# Nanobody mutations against a fungal glutaredoxin domain protein

Target, a glutaredoxin domain-containing protein from Fungi incertae sedis: MPVKKLLLDLIQKNSTMVFSKSYCPFCNTAKKALSQHKYDFKALELDLEPNGDKIQAQLQALTGQTTVPNIFINQKHIGGCDALLKKLSLENV

Starting nanobody: QVQLVETGGGLVQAGGSLRLSCATSGFISNILFAGWYRQAPGKERELVASIFSGGGANYADSVKGRFTISRDNAKNTISLEMNSLKPDDTAVYYCNIVLRDDLGEDNWGQGTQVTVSS

Structure prediction before any mutation:
């Protein structure tokens, strides 16, 4: 339960939340895109967290997504990098 | 400890609708997260819809556009409106609540059976 509650707290407290791995190019692309569109976001680097594997398992249970980046905006699951870029491009129309 | 009671299950024909309700015994304003899960025979329990205290709702791909989760703070209820039901939706549906000040126990109801006939 502590890992599940930690995950839910992060999603609730941050208007944009990115679950990431520090070495992942798609994660870096997503973070750059968020910054360029002036989103305030928090990232958690799962590869650097002691419980990263457990957190990623809970993300899969919560969202069905097994990959990073795994992105939430206003507590809604956006998906990965491609889903984010698509969402941001539609906001400019 | 929060008590949860699911209601609204039953037998319905494919294409029909049901509304599940989860009554809670506590202050619903203390809820961090609420979810509806389902478990079909021989399968693992899966999350089908969830809602955070701020109103953000999420859905499994298999139910998007058909199911709607909502909460009513005045009635202390979490609801799941299910439309365009399919036989594959047949399962026991469980309400799950995580409180802001929960000390580590998940809060689950006993479940309600939903059966969708072809």
């Amino acid at each position: 339960m502590p890992v599940k509650k930690l995950l839910l707290d992060l999603i609730q407290k941050n208007s944009t939340m990115v679950f990431s791995k520090s070495y992942c190019p798609f994660c870096n692309t997503a973070k750059k895109a968020l910054s360029q569109h002036k989103y305030d976001f928090k990232a958690l680097e799962l590869d650097l967290e002691p419980n990263g594997d457990k957190i990623q398992a809970q993300l899969q249970a919560l969202t069905g997504q097994t990959t990073v980046p795994n992105i939430f905006i206003n507590q809604k699951h956006i998906g990965g990098c491609d889903a984010l870029l698509k969402k941001l491009s539609l906001e400019n129309v | 400890q929060v008590q949860l009671v699911e209601t609204g299950g039953g037998l319905v024909q494919a294409g029909g609708s049901l509304r599940l309700s989860c009554a809670t015994s506590g202050f619903i304003s203390n809820i961090l997260f609420a979810g509806w899960y389902r478990q079909a025979p021989g399968k693992e329990r899966e999350l089908v819809a969830s809602i955070f205290s701020g109103g953000g709702a999420n859905y499994a791909d298999s139910v998007k556009g058909r199911f709607t989760i909502s909460r009513d703070n005045a009635k202390n209820t979490i609801s799941l409106e299910m439309n365009s039901l399919k036989p594959d939706d047949t399962a026991v549906y469980y309400c799950n609540i995580v409180l802001r000040d929960d000390l580590g126990e998940d809060n689950w109801g006993q479940g309600t059976q939903v059966t969708v006939s072809s």

The target site spans a helical stretch from Lys4 to Gln12, a second around Ala61 to Thr63, and strand and loop residues from Phe72 to His77. Numbering is sequential along each chain, not an antibody scheme. All structures and outcomes here are computed, not measured. Each trial mutates the template, the best nanobody so far, and is compared with it.

## Trial 1: G56F

Gly56, in CDR2, grazes target Asn74, Gln75 and Lys76. With phenylalanine there, the design scores far below the template. No reliable binding mode emerges, perhaps because the ring crowds the loop.

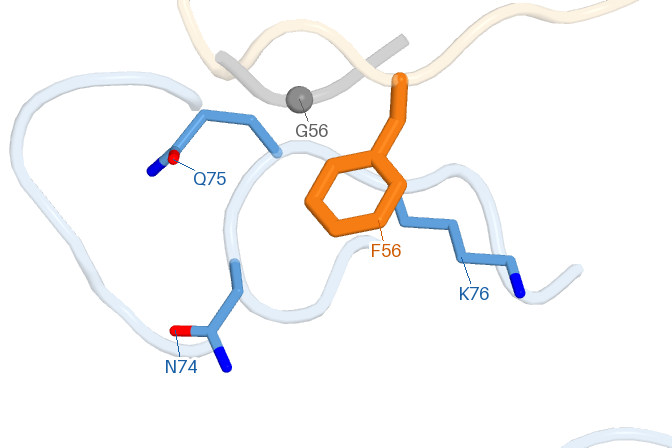
G56F with target Asn74, Gln75 and Lys76, showing the old side chain in gray, the new in orange and target residues in blue. Here and below, any dashes link polar atoms that lie close in one sampled model; the text follows the consensus of the predictions, so the two can differ.

## Trial 2: N96V and E105W

In CDR3, Asn96 hydrogen-bonds to target Lys4, while Glu105 has no lasting contact. The double mutant is far inferior by the score, and its placement is uncertain. Valine cannot accept that bond, but the bulky tryptophan may also matter.

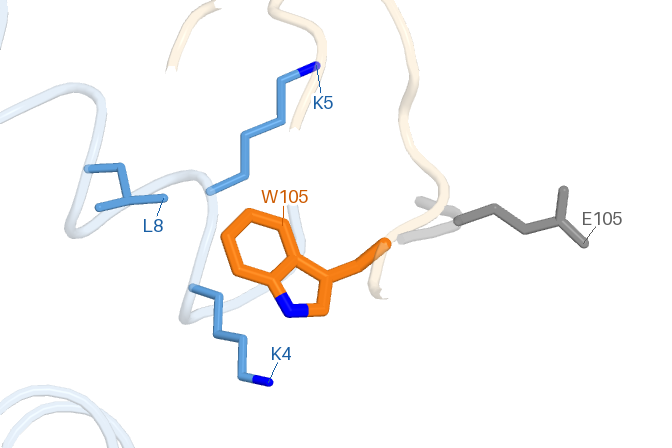
E105W with target Lys4, Lys5 and Leu8.

## Trial 3: F33R

Phe33, in CDR1, rests against target Leu8 and Leu62. With arginine, the modelled interaction gets stronger, and this design becomes the template.

Arg33 lies against target Leu62 and hydrogen-bonds to its backbone, and the nanobody shifts. Its Tyr37 now bonds to the target's Ala61 backbone, and its Leu47 moves from target Leu62 to Thr63. Binder Leu32 trades target Asp9 for Gln75, which binder Phe52 leaves. The gain may reflect this reseating as much as the arginine's own bond.

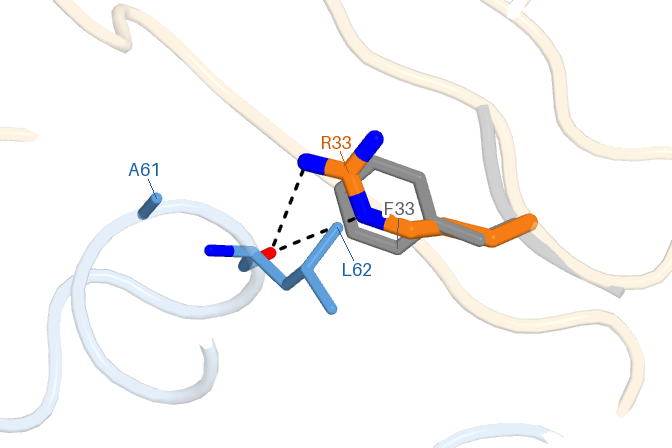
F33R with target Ala61 and Leu62, the old binder overlaid on the new pose.

## Trial 4: L32I, L103I and G104K

Leu32 touches target Leu8 and Gln75, Leu103 touches Leu8 and Asp9, and Gly104 skims Met1 and Lys5. The modelled interaction becomes much weaker.

Ile32 exchanges target Gln75 for Gln12, while Ile103 and Lys104 both settle against Lys5. Binder Phe52 loses target Leu8 and Ile11, and binder Arg100 its backbone bond to Gln12. Altered branching or neighbouring positive charges could be responsible.

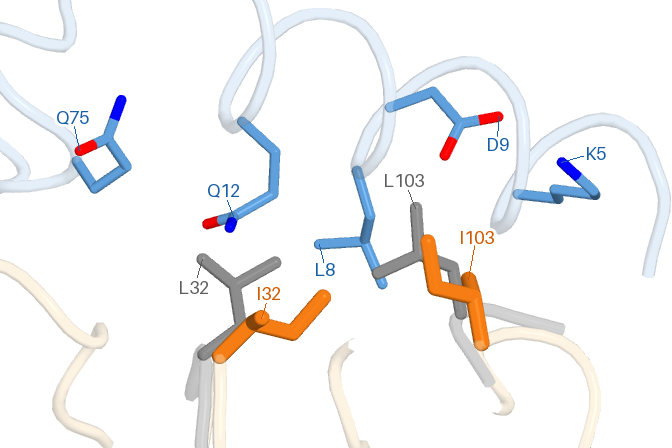
L103I and L32I with target Lys5, Leu8, Asp9, Gln12 and Gln75.

## Trial 5: S53N and R100H

Ser53 and Arg100 both hydrogen-bond to target Gln75, and the Arg100 backbone bonds to Gln12. The variant scores far below the template. Asn53 still bonds to Gln75, but His100 engages only Gln12, suggesting that arginine's reach may help.

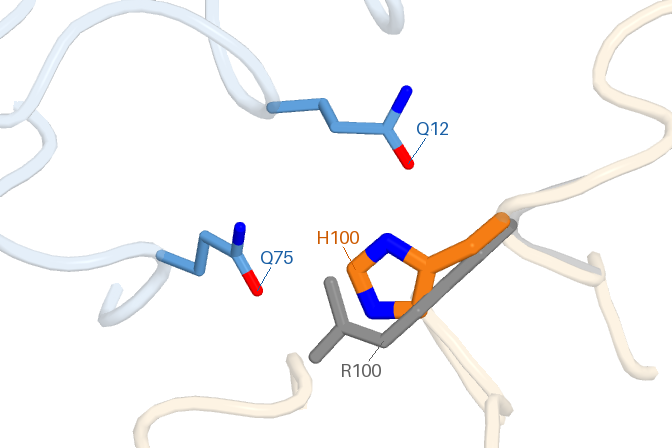
R100H with target Gln12 and Gln75.

## Trial 6: F52W, G54S and G104Y

Phe52 nestles against target Leu8, Ile11 and Phe72, Gly54 forms a backbone-to-backbone hydrogen bond with Gln75, and Gly104 brushes Met1 and Lys5. By the score, the mutant is far inferior. It has no dependable pose. Each mutation adds bulk, so crowding is plausible at any of them.

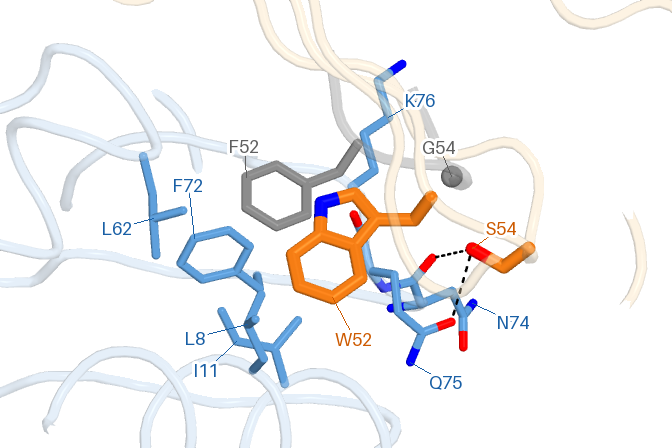
F52W and G54S with target Leu8, Ile11, Leu62, Phe72, Asn74, Gln75 and Lys76.

## Trial 7: G55Y and G56W

Both glycines lightly touch target Lys76 and His77, and Gly55 also Gln75. The modelled interaction gets far weaker, with no well-defined complex. This turn may need glycine's small size or backbone freedom.

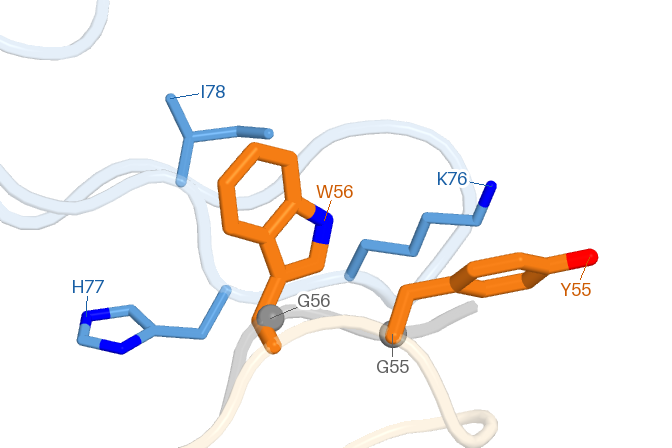
G56W and G55Y with target Lys76, His77 and Ile78.

## Trial 8: F52Y and N58D

Phe52 contacts target Leu8, Ile11 and Phe72, while Asn58 lies against Thr63 and His77 and bonds to the latter. This pair scores far below the template.

Tyr52 bonds to the target's Leu62 backbone and touches Phe72 and His77, leaving Leu8 and Ile11. Asp58 keeps His77 but loses Thr63. Added polarity may be costly in this partly hydrophobic patch.

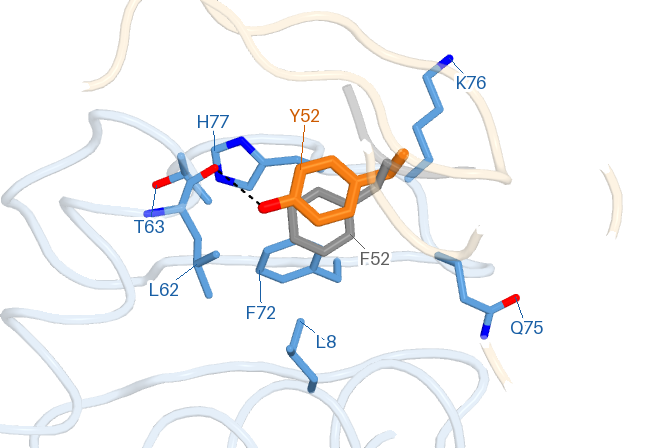
F52Y with target Leu8, Leu62, Thr63, Phe72, Gln75, Lys76 and His77.

## Trial 9: R100L

Arg100 bonds to target Gln75 and, through its backbone, to Gln12. Leucine makes the modelled interaction much weaker and leaves the pose unresolved. A long polar side chain probably suits these glutamines better.

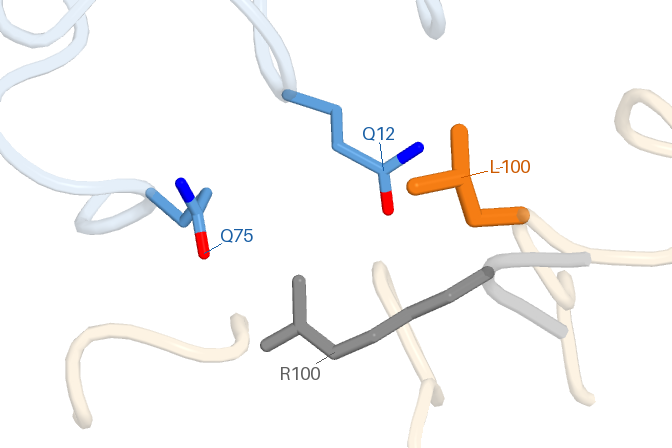
R100L with target Gln12 and Gln75, the variant overlaid on the earlier design's pose.

## Trial 10: S50A, S53D and N58P

Ser50 hydrogen-bonds to the target's Leu62 backbone, Ser53 bonds to Gln75, and Asn58 engages Thr63 and His77. The result is far inferior by the score and cannot be placed reliably. The lost hydroxyl, the added charge or proline's rigidity could each contribute.

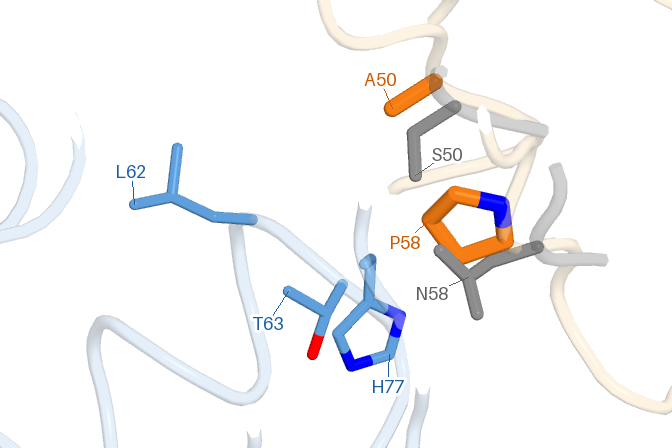
N58P and S50A with target Leu62, Thr63 and His77.

## Trial 11: R33Y and E105R

Arg33 touches target Leu62 and bonds to its backbone, while Glu105 has no persistent partner. The design scores above the template and replaces it.

Tyr33 preserves both interactions, binder Phe52 gains target Thr63, and Arg105 remains unengaged. An aromatic ring may suit Leu62 better, but the contacts do not show which mutation helps.

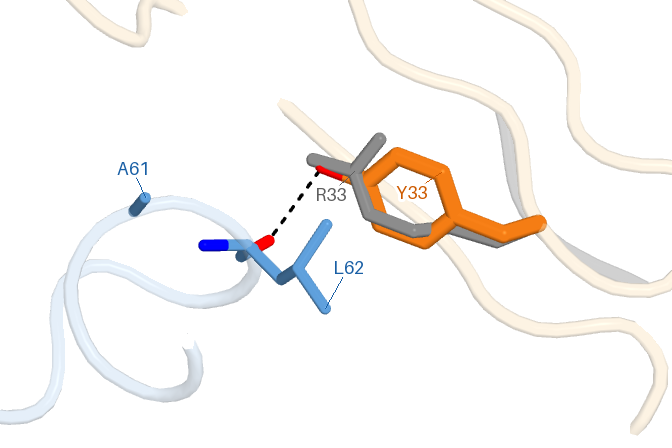
R33Y with target Ala61 and Leu62.

## Trial 12: D106R

Asp106 forms a salt bridge with target Lys4. Reversing its charge makes the modelled interaction far weaker.

Arg106 finds no stable partner, probably being repelled by the lysine. Binder Arg100 also loses its backbone bond to target Gln12, and binder Leu103 its contact with Leu8, suggesting that the bridge steadies CDR3.

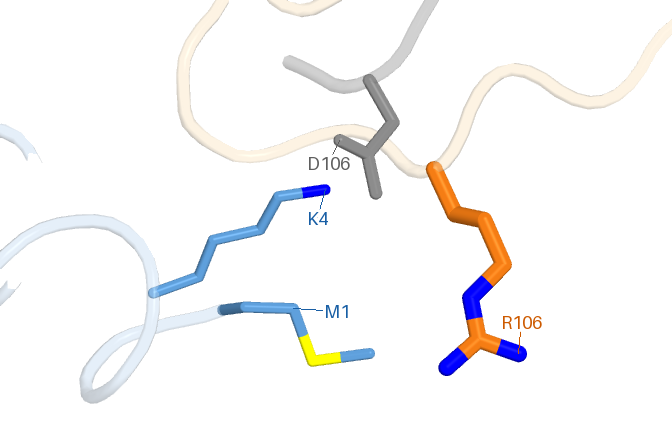
D106R with target Met1 and Lys4.

## Trial 13: G56E and G104V

Gly56 grazes target Lys76 and His77, and Gly104 grazes Lys5. The variant scores below the template. Glu56 now lies against Lys76, without a salt bridge, and Val104 against Lys5. The added contact may not repay the loss of glycine's flexibility.

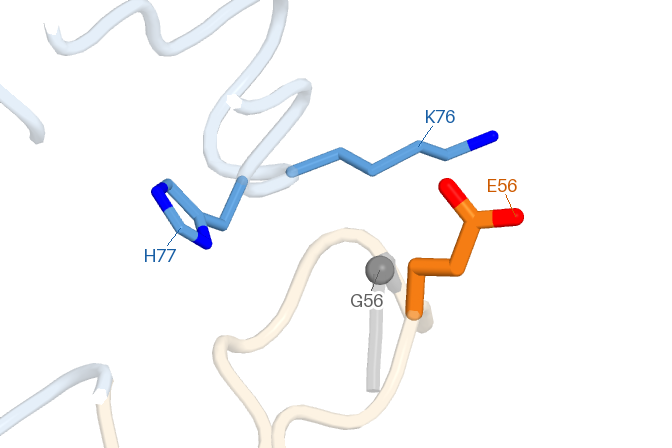
G56E with target Lys76 and His77.

## Trial 14: G54E

Gly54 pairs backbone to backbone with target Gln75. The glutamate variant is far inferior by the score.

Glu54 keeps that bond and adds contact with target Asn74, Gln75 and Lys76, while binder Asn96 bonds to Lys4. These contacts do not explain the drop; backbone strain is one possibility.

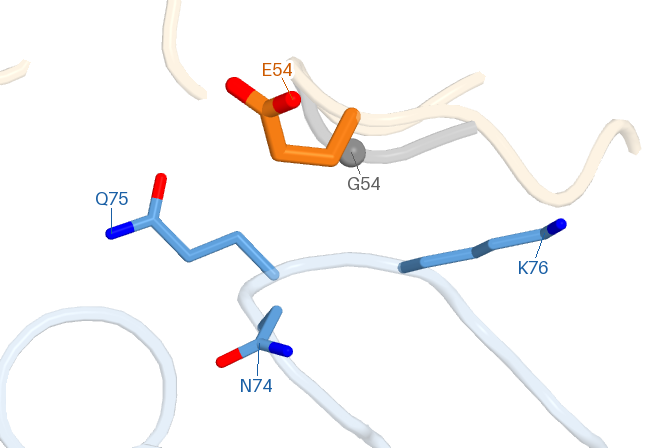
G54E with target Asn74, Gln75 and Lys76.

## Trial 15: Y33D and S50R

Tyr33 and Ser50 both bond to the target's Leu62 backbone, and Tyr33 also leans on that residue. The modelled interaction gets much weaker, and no trustworthy pose remains. Aspartate probably covers leucine poorly, and arginine may not fit serine's space.

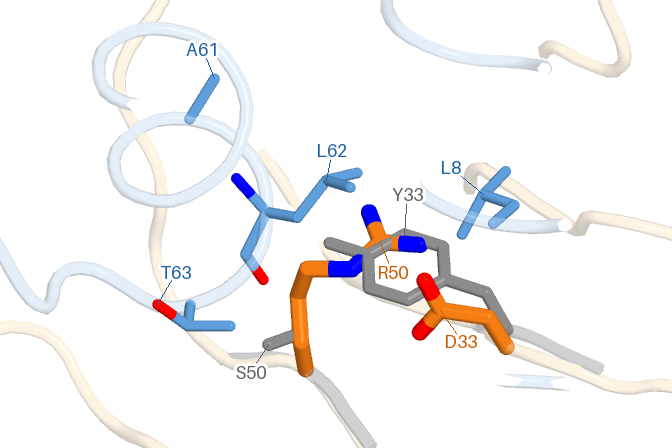
Y33D and S50R with target Leu8, Ala61, Leu62 and Thr63, the variant overlaid on the earlier design's pose.

## Trial 16: Y33F, S53I and N58L

Tyr33 touches and bonds to target Leu62, Ser53 only skims Gln75, and Asn58 contacts Thr63 and bonds to His77. The triple mutant is superior by the score and becomes the template.

Phe33 stays against target Leu62, Ile53 rests on Gln75, and Leu58 covers Thr63 and His77. Binder Asn96 bonds to target Lys4, and binder Leu32 and Leu103 gain Gln12 and Lys5 respectively, although Phe52 leaves Leu8 and Ile11. Nonpolar packing apparently outweighs the lost hydrogen bonds, but no single mutation can be credited.

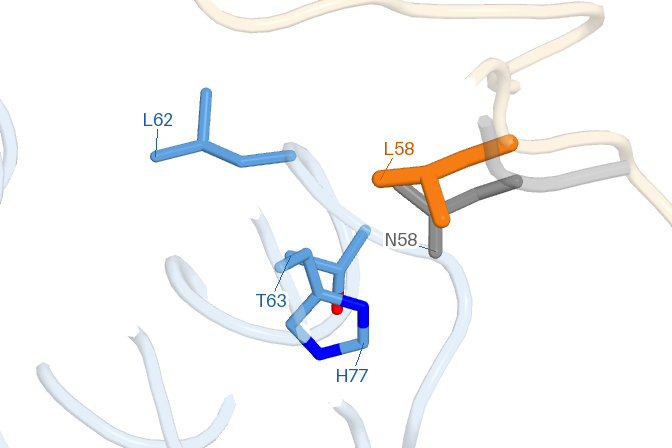
N58L with target Leu62, Thr63 and His77.

## Trial 17: S50R and G56R

Ser50 bonds to the target's Leu62 backbone, and Gly56 brushes Lys76. The mutant scores far below the template, with no convincing binding mode. Both positions may lack room for arginine.

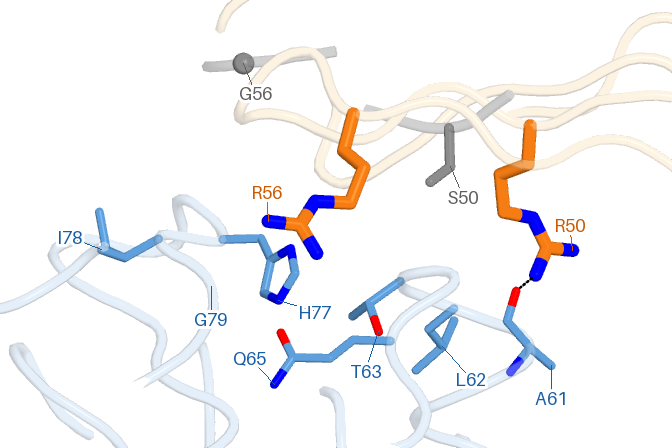
S50R and G56R with target Ala61, Leu62, Thr63, Gln65, His77, Ile78 and Gly79.

## Final design

The best design, from trial 16, scores far above the start and has a confidently predicted interface. It carries S53I, N58L and E105R, with position 33 back at phenylalanine.

Final nanobody: QVQLVETGGGLVQAGGSLRLSCATSGFISNILFAGWYRQAPGKERELVASIFIGGGALYADSVKGRFTISRDNAKNTISLEMNSLKPDDTAVYYCNIVLRDDLGRDNWGQGTQVTVSS

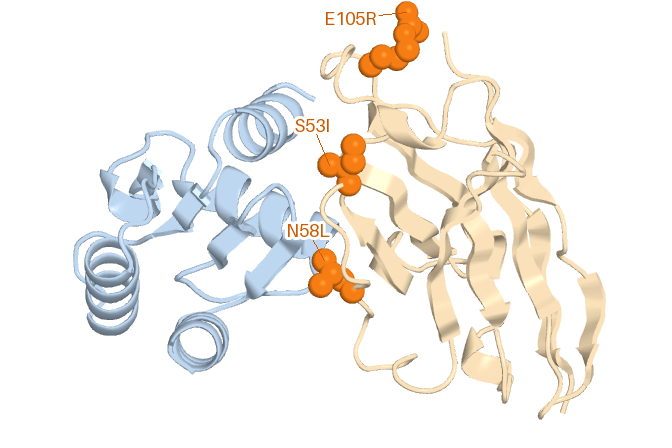
The final complex, with the target pale blue, the binder pale orange and side chains that differ from the start as orange spheres.

## What the target wants

The predictions favor nonpolar packing across the site: binder Leu32, Val98 and Leu103 on target Leu8, Phe33 on Leu62, Phe52 on Thr63 and Phe72, Ile53 on Gln75, and Leu58 on Thr63 and His77. Position 33 accepts phenylalanine, tyrosine or arginine, so its hydrogen bond appears optional.

They also favor polar anchors. Binder Asp106 supplies a negative charge for target Lys4, with Asn96 bonding alongside. Binder Tyr37, Ser50 and Gly54 bond to the target backbone at Ala61, Leu62 and Gln75 respectively, and Arg100 bonds to target Gln12.

Single mutations argue against binder Arg106, Leu100, Glu54 and Phe56. Combined mutations suggest, less firmly, keeping Ser50, Phe52, Gly55 and Gly104. Extra contact gained by replacing a loop glycine never improves the predicted binding in these trials.